Target, the ribosomal silencing factor RsfS from Nitrospirota: MLDRNIKNRAVKIAGLAIDRKAGDTIILDLKGLSTIADYFVICSGENPSQIKAIAEAIDEYFSKKKIFPRGKEGLDFARWVLIDYGDIVIHIFDKETRAFYDLEKFWMDAPRIPVEGDS

Starting design, a 69-residue minibinder: MDEELVEFLKRYIKWLIRRLRRKGPGSANAEEIRRYIEYFRELVSGSSSREELMDLIRELEEAMREAAQ

The predicted pose of the binder on its target:
């Protein structure tokens, strides 16, 4: 599969998160660095309701296209939600949890894909 | 670390194990996996659930060895 198609999907996911007012939305390019995924999309919600709304927006958009995650974790607590779309893994955190686990520092050498509207 | 985050960390480690096993032999970058093991050990070092989490981390290490060859 062409990487451009996977990249465009990661950008779309980031856009859906930003549309739901997710904070600090980033895309990490993990190709050549990780065998687990090609891209991580990482963002923050202010509270559990917003975190769930971000996850729902992503799910709703892709389910209409018959694209379904391999798995989802953490929706019950909504402090760290993981959504596994295979080559793309999405992490939705509250701010405190994001700072503690600091996956961004773990992957600090990964190039970032520009995300419009993230200001 | 509070109980909700400990529970999520267990789920995250289990997710990693399943993903490595699904991809099969030759799918692991040994250096990446070593980094994950050190990262998780550091995270759990102060946890009251450390012993249970260390069991999962050992299972992850086993899955990595299988995936590396």
């Amino acid at each position: 599969m062409l990487d451009r198609n996977i990249k465009n999907r990661a950008v779309k996911i980031a856009g859906l998160a930003i549309d739901r007012k997710a904070g600090d939305t980033i895309i990490l390019d993990l190709k050549g660095l990780s065998t687990i995924a090609d891209y991580f999309v990482i963002c923050s919600g202010e509270n559990p309701s917003q975190i769930k709304a971000i996850a729902e927006a992503i799910d709703e958009y892709f389910s209409k296209k018959k694209i379904f995650p391999r798995g989802k974790e953490g929706l019950d607590f909504a402090r760290w939600v993981l959504i596994d779309y295979g080559d793309i893994v999405i992490h939705i955190f509250d701010k405190e949890t994001r700072a503690f686990y600091d996956l961004e520092k773990f992957w600090m050498d990964a190039p970032r894909i520009p995300v419009e509207g993230d200001s | 670390m509070d109980e909700e985050l400990v529970e999520f960390l267990k789920r995250y480690i289990k997710w990693l194990i399943r993903r490595l096993r699904r991809k099969g032999p030759g799918s692991a970058n040994a250096e990446e996996i070593r980094r994950y093991i050190e990262y998780f050990r550091e995270l759990v070092s102060g946890s009251s659930s450390r012993e249970e989490l260390m069991d999962l981390i050992r299972e992850l290490e086993e899955a990595m060895r299988e995936a590396a060859q």

The site on RsfS spans a strand surface (E73, W80, L82, D84), loops (S34 to I36, F77, R79) and a helical stretch (F100, Y101, F106, W107). The binder's first helix lies across the strands and loops, while its second meets the S34 loop and the helical stretch. All structures and binding effects here are computed, not measured. Each design is made from, and compared with, the baseline, meaning the best design so far.

Where does the E4D design stand against the baseline in predicted binding?

Result: Level, so the change is not kept. The shorter acid on the first helix still rests against target F77 and forms a salt bridge with R79, so either length appears to serve.

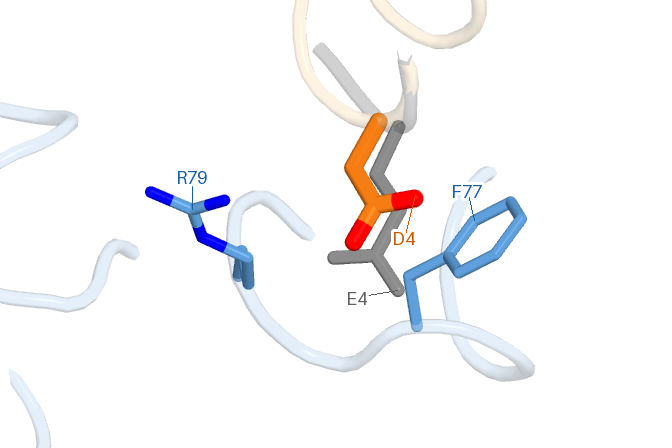
E4D beside target F77 and R79, with the old side chain gray, the new one orange and target residues blue. Each close-up shows one of several predicted models, with close polar atoms joined by dashes; some don't hold up in repeat predictions, and the text doesn't count them.

True or false: L5H+Y36W is predicted to outperform the baseline.

Result: False, it underperforms. Binder L5 lies against target R79 and T97, but histidine retains only R79. On the second helix, Y36 meets target I36, F106 and W107, whereas the bulkier tryptophan finds no lasting partner. The binder shifts, and either change could be responsible.

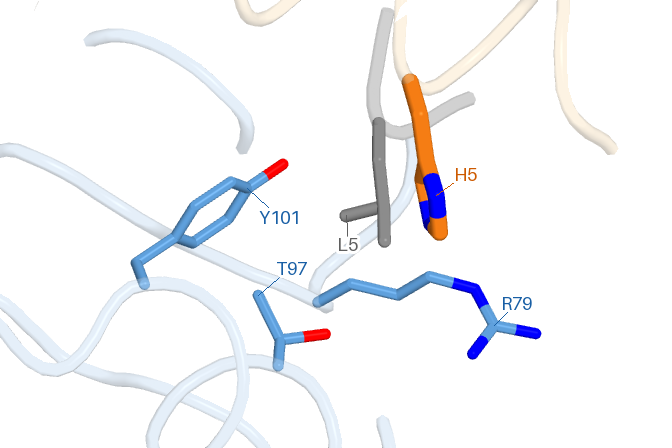
L5H with target R79, T97 and Y101.

What does W15Y do to modelled binding?

Result: Nothing notable, and the baseline stays. Midway along the first helix, tyrosine preserves the contact with target L82 and the hydrogen bond to D84, but no longer reaches I36 or V89. Binder R35 gains contacts with target W107 and D109, which may compensate.

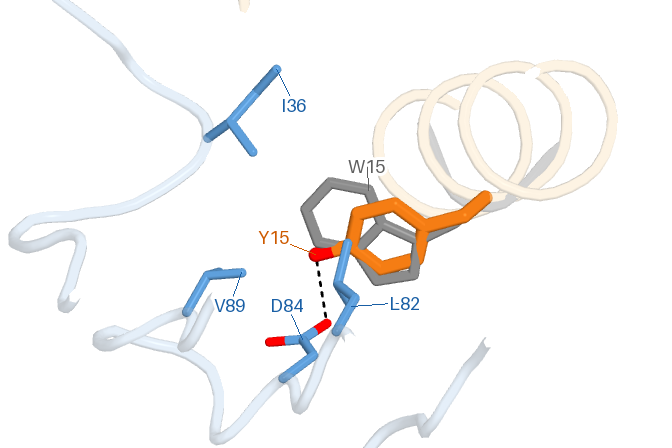
W15Y with target I36, L82, D84 and V89.

Rate R19L+R35K as positive, negative or null for predicted affinity.

Result: Null, most likely. Leucine still touches target I36 but gives up arginine's backbone hydrogen bonds and its salt bridge to target D84. Removing a positive charge near target R70 may offset that loss. Binder K35 stays against target F106 without bonding to its backbone.

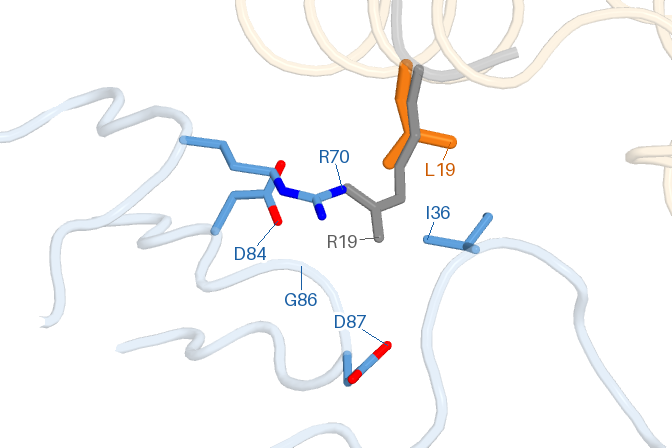
R19L with target I36, R70, D84 and G86.

Where does N29D stand relative to the baseline in computed binding?

Result: Level with it. This binder loop residue has no stable contact as asparagine and only grazes target T35 as aspartate. The hydrogen bond from binder S27 to target T35 disappears at no evident cost.

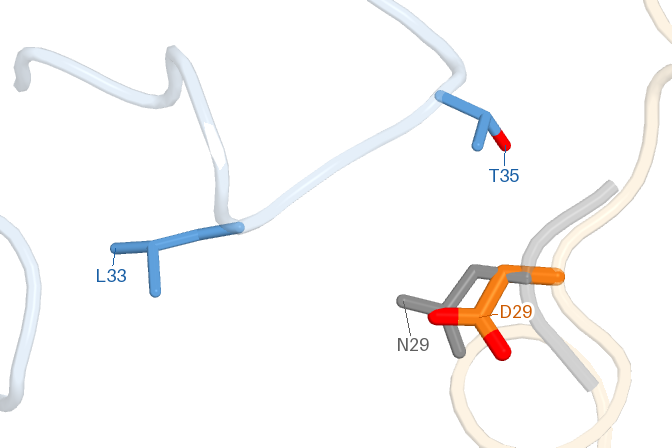
N29D near target L33 and T35.

True or false: E7V is expected to bind better than the baseline.

Result: False, the two tie. Glutamate and valine both lean on target F77 from the first helix, suggesting that this contact needs no charge.

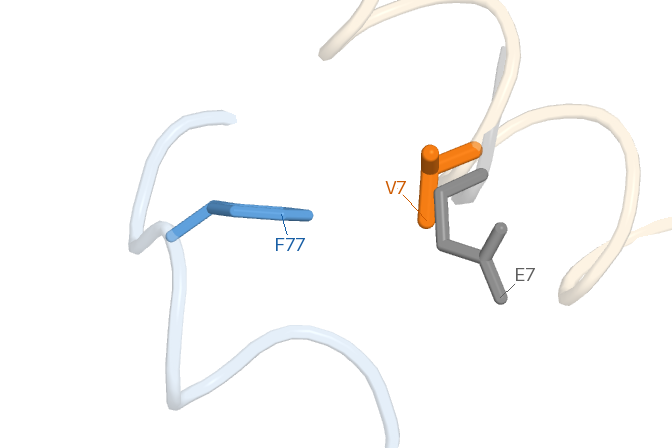
E7V beside target F77.

What does K23W+Y39I do to predicted binding?

Result: It weakens it greatly. In the baseline, binder K23 hydrogen-bonds to the backbone of target T35, while Y39 bonds to the backbone of target Y101 and lies against L103 and F106. The new design cannot be placed reliably, so losing those bonds is only a possible cause, and neither change can be singled out.

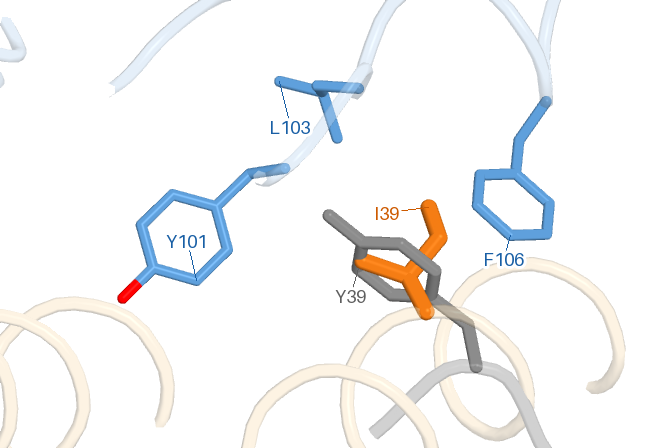
Y39I with target Y101, L103 and F106.

Is Y12E+E32M positive, negative or null for modelled affinity?

Result: Strongly negative, most likely, and no dependable binding arrangement emerges. Binder Y12 normally sits on target W80, L82 and H91, a largely nonpolar patch that should suit an acid poorly. Methionine cannot reproduce the hydrogen bonds from binder E32 to target S34 and T35. Either loss, or both, could matter.

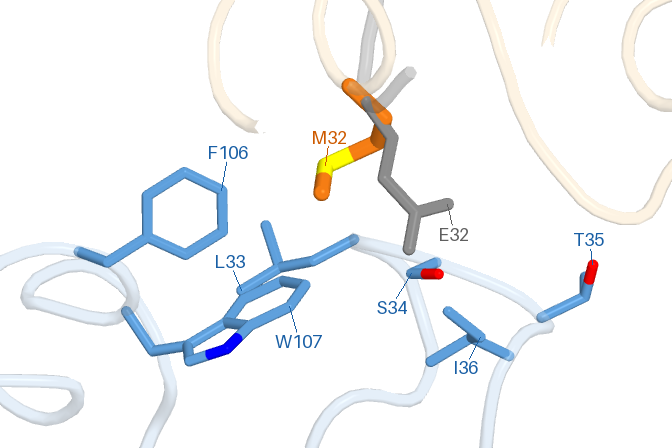
E32M with target S34, T35, I36 and W107.

Where does S27E+E32Y fall against the baseline in predicted binding?

Result: Behind it. Binder position 27 loses its backbone hydrogen bond to target T35. Tyrosine at 32 trades the bonds to target S34 and T35 for contacts with L33 and W107 and a bond to D109. Both changes give up bonds to the same target loop, which plausibly outweighs the gains.

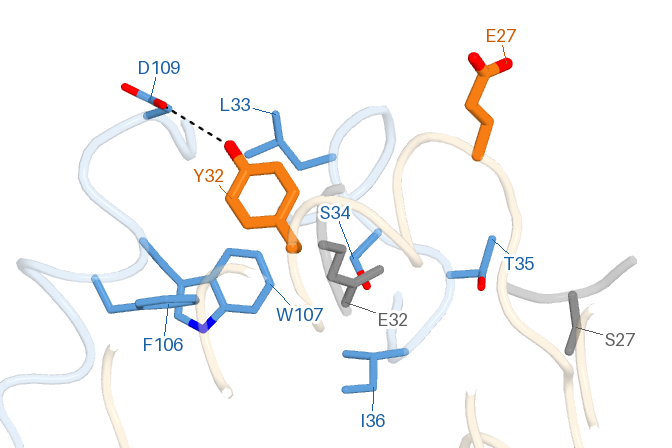
S27E+E32Y with target L33, S34, T35, W107 and D109.

True or false: D2E would beat the baseline in computed binding.

Result: False, they tie. Near the binder's N-terminus, the longer acid keeps the salt bridge to target R79 but approaches the like-charged E96. A new contact between binder L9 and target Y101 brings no net gain.

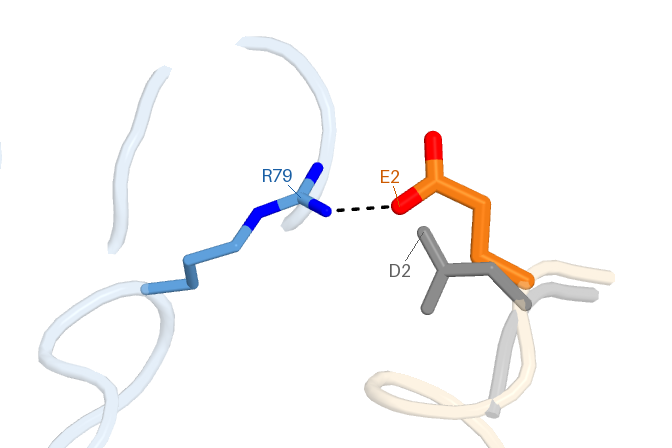
D2E beside target R79.

What is W15Y+R19K expected to do to binding?

Result: It strengthens predicted binding, and this design becomes the baseline. Binder Y15 hydrogen-bonds to target D84, while K19 keeps the salt bridge to that acid and the bonds to the backbone of target I36 and G86. Unlike arginine, lysine avoids a close approach to target R70. Since W15Y alone ties, R19K appears to supply the gain, at least alongside Y15, perhaps by easing repulsion while preserving attraction.

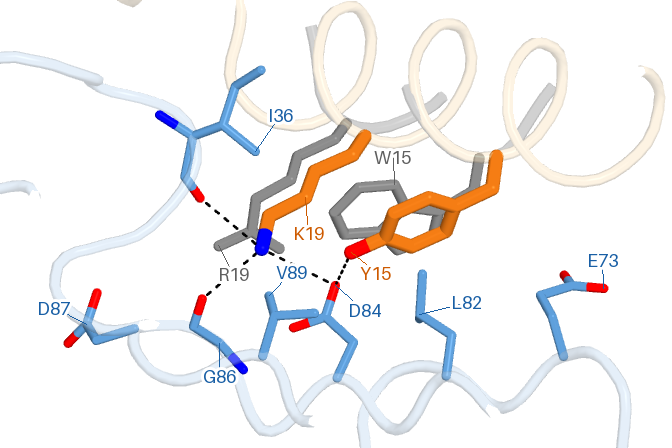
W15Y+R19K with target I36, L82, D84 and G86.

Rate R11M as positive, negative or null for computed affinity.

Result: Positive, most likely, and it joins the baseline. Arginine on the first helix pairs with target D76 and touches F77; methionine instead settles against target E73 and W80. Binder F8 also gains target T97 and Y101. Better nonpolar packing seems to outweigh the lost salt bridges, including those of binder D2 and R35.

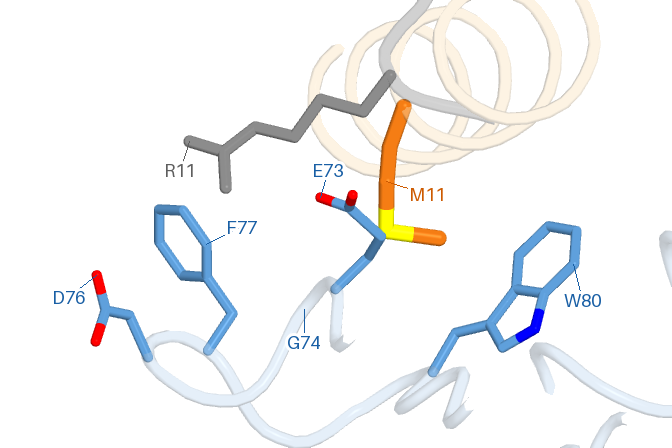
R11M with target E73, D76, F77 and W80.

Where does K23I stand against the baseline in modelled binding?

Result: Far behind. Isoleucine touches target T35 but cannot donate lysine's hydrogen bond to its backbone. The binder moves, and its distant L5 loses target Y101, suggesting that this polar link helps position the whole first helix.

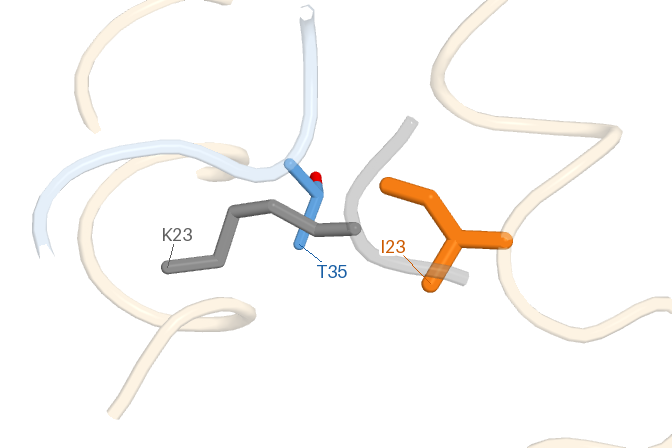
K23I near target T35, with the old binder laid onto the new pose.

True or false: G46S is predicted to bind better than the baseline.

Result: False, it underperforms by a wide margin. The binder repositions, parting its M1 from target F100. Neither glycine nor serine at this loop position holds a target contact, so direct contacts do not explain the drop. The loop may need a backbone shape that glycine adopts more easily.

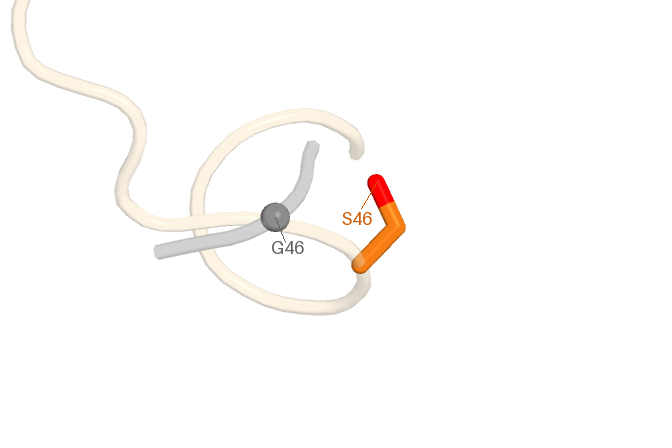
G46S, with the old binder laid onto the new pose.

What does M1I+K19R do to computed binding?

Result: It weakens it sharply. Isoleucine at the binder's tip leaves target F100 and only brushes R79 and E96. Arginine keeps the salt bridge to target D84 but lacks lysine's bond to G86, and the binder shifts. This fits the earlier preference for lysine, though M1I may share the blame.

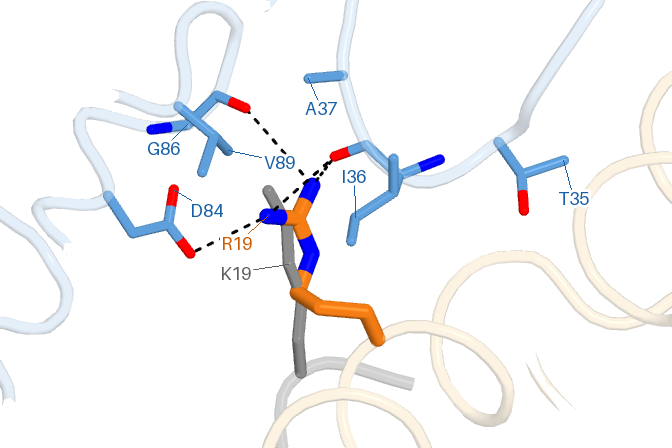
K19R with target I36, D84 and G86.

Is L5Q positive, negative or null for predicted affinity?

Result: Positive, most likely, and it is carried forward. In this baseline, binder L5 lies against target F100 and Y101. Glutamine retains the F100 contact and a backbone hydrogen bond to Y101, but no longer packs against that tyrosine, and binder L9 loses a bond to it. The contacts do not account for the gain.

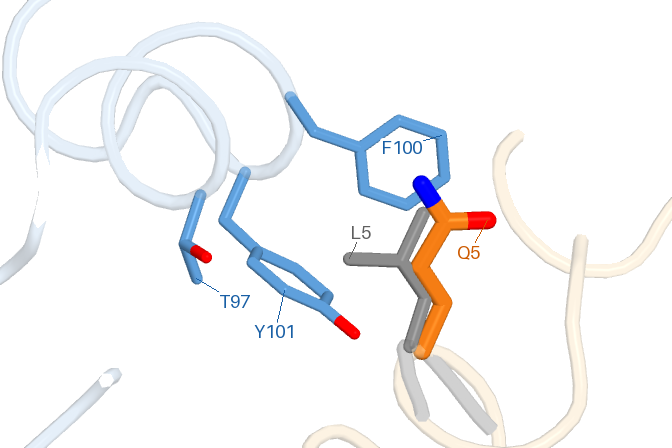
L5Q with target T97, F100 and Y101.

Where does F8D stand relative to the baseline in expected binding?

Result: Behind it. Binder F8 nestles among target F77, R79, W80, T97 and Y101. Aspartate retains only R79, now with a salt bridge, and the binder shifts. A charge pair seems a poor substitute for a ring in this aromatic pocket.

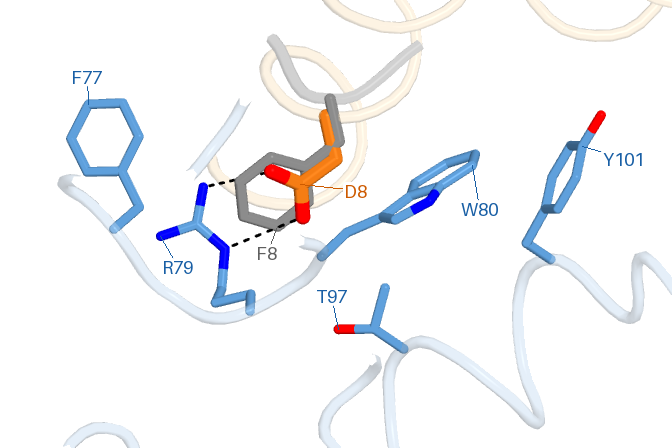
F8D with target F77, R79, W80, T97 and Y101.

True or false: L20F+Y36Q would outperform the baseline in modelled binding.

Result: False, it falls far short. Binder L20 rests on target I36, whereas phenylalanine merely skims T35. Glutamine at 36 loses tyrosine's contacts with target F106 and W107, and the displaced binder sheds hydrogen bonds to target T35. Both designs that replace binder Y36 fare worse, but neither tests it alone.

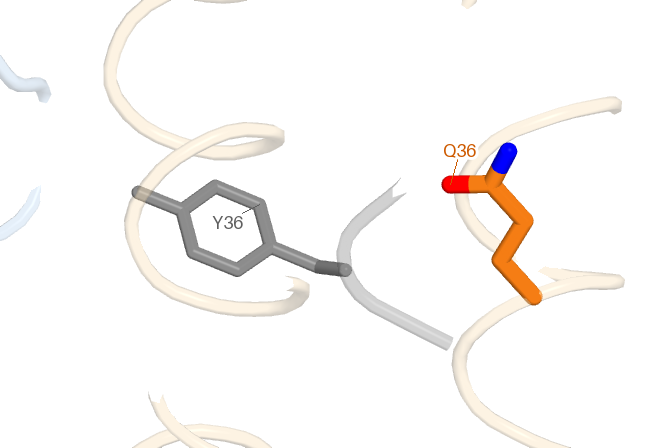
Y36Q, with the old binder laid onto the new pose.

The best design overall is L5Q+R11M+W15Y+R19K, predicted to bind far better than the start: MDEEQVEFLKMYIKYLIRKLRRKGPGSANAEEIRRYIEYFRELVSGSSSREELMDLIRELEEAMREAAQ

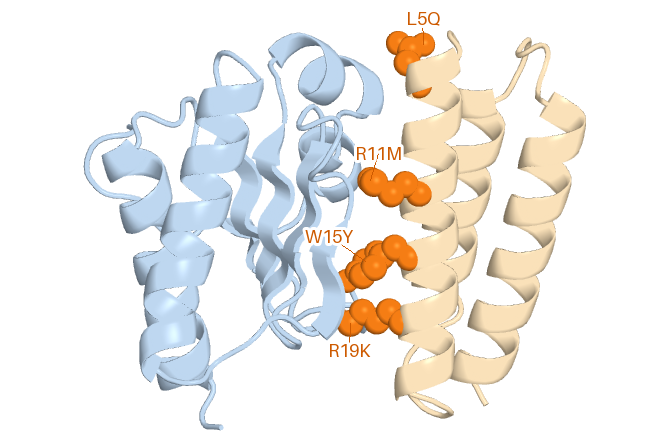
The final complex, with the target pale blue, the binder pale orange and the changed side chains as orange spheres.

Against RsfS, the predictions favor a first helix with an aromatic ring at 8 and methionine at 11 around target W80, and tyrosine at 15 with lysine at 19 converging on target D84. They also favor a hydrogen-bond donor such as lysine at binder position 23 for the backbone of target T35 and, for less clear reasons, binder Q5 and G46. Paired changes suggest, less firmly, keeping the binder's tyrosines at 12, 36 and 39 against the target's aromatic patches, M1 on target F100, L20 on target I36, and E32 bonded to target S34 and T35.

Binder positions 2, 4, 7 and 29 tolerate the changes tried. The predictions disfavor putting acids in place of the first helix's packed rings, giving up side-chain hydrogen bonds to the target's T35 loop, and assuming that a glycine is free to change because it makes no contact.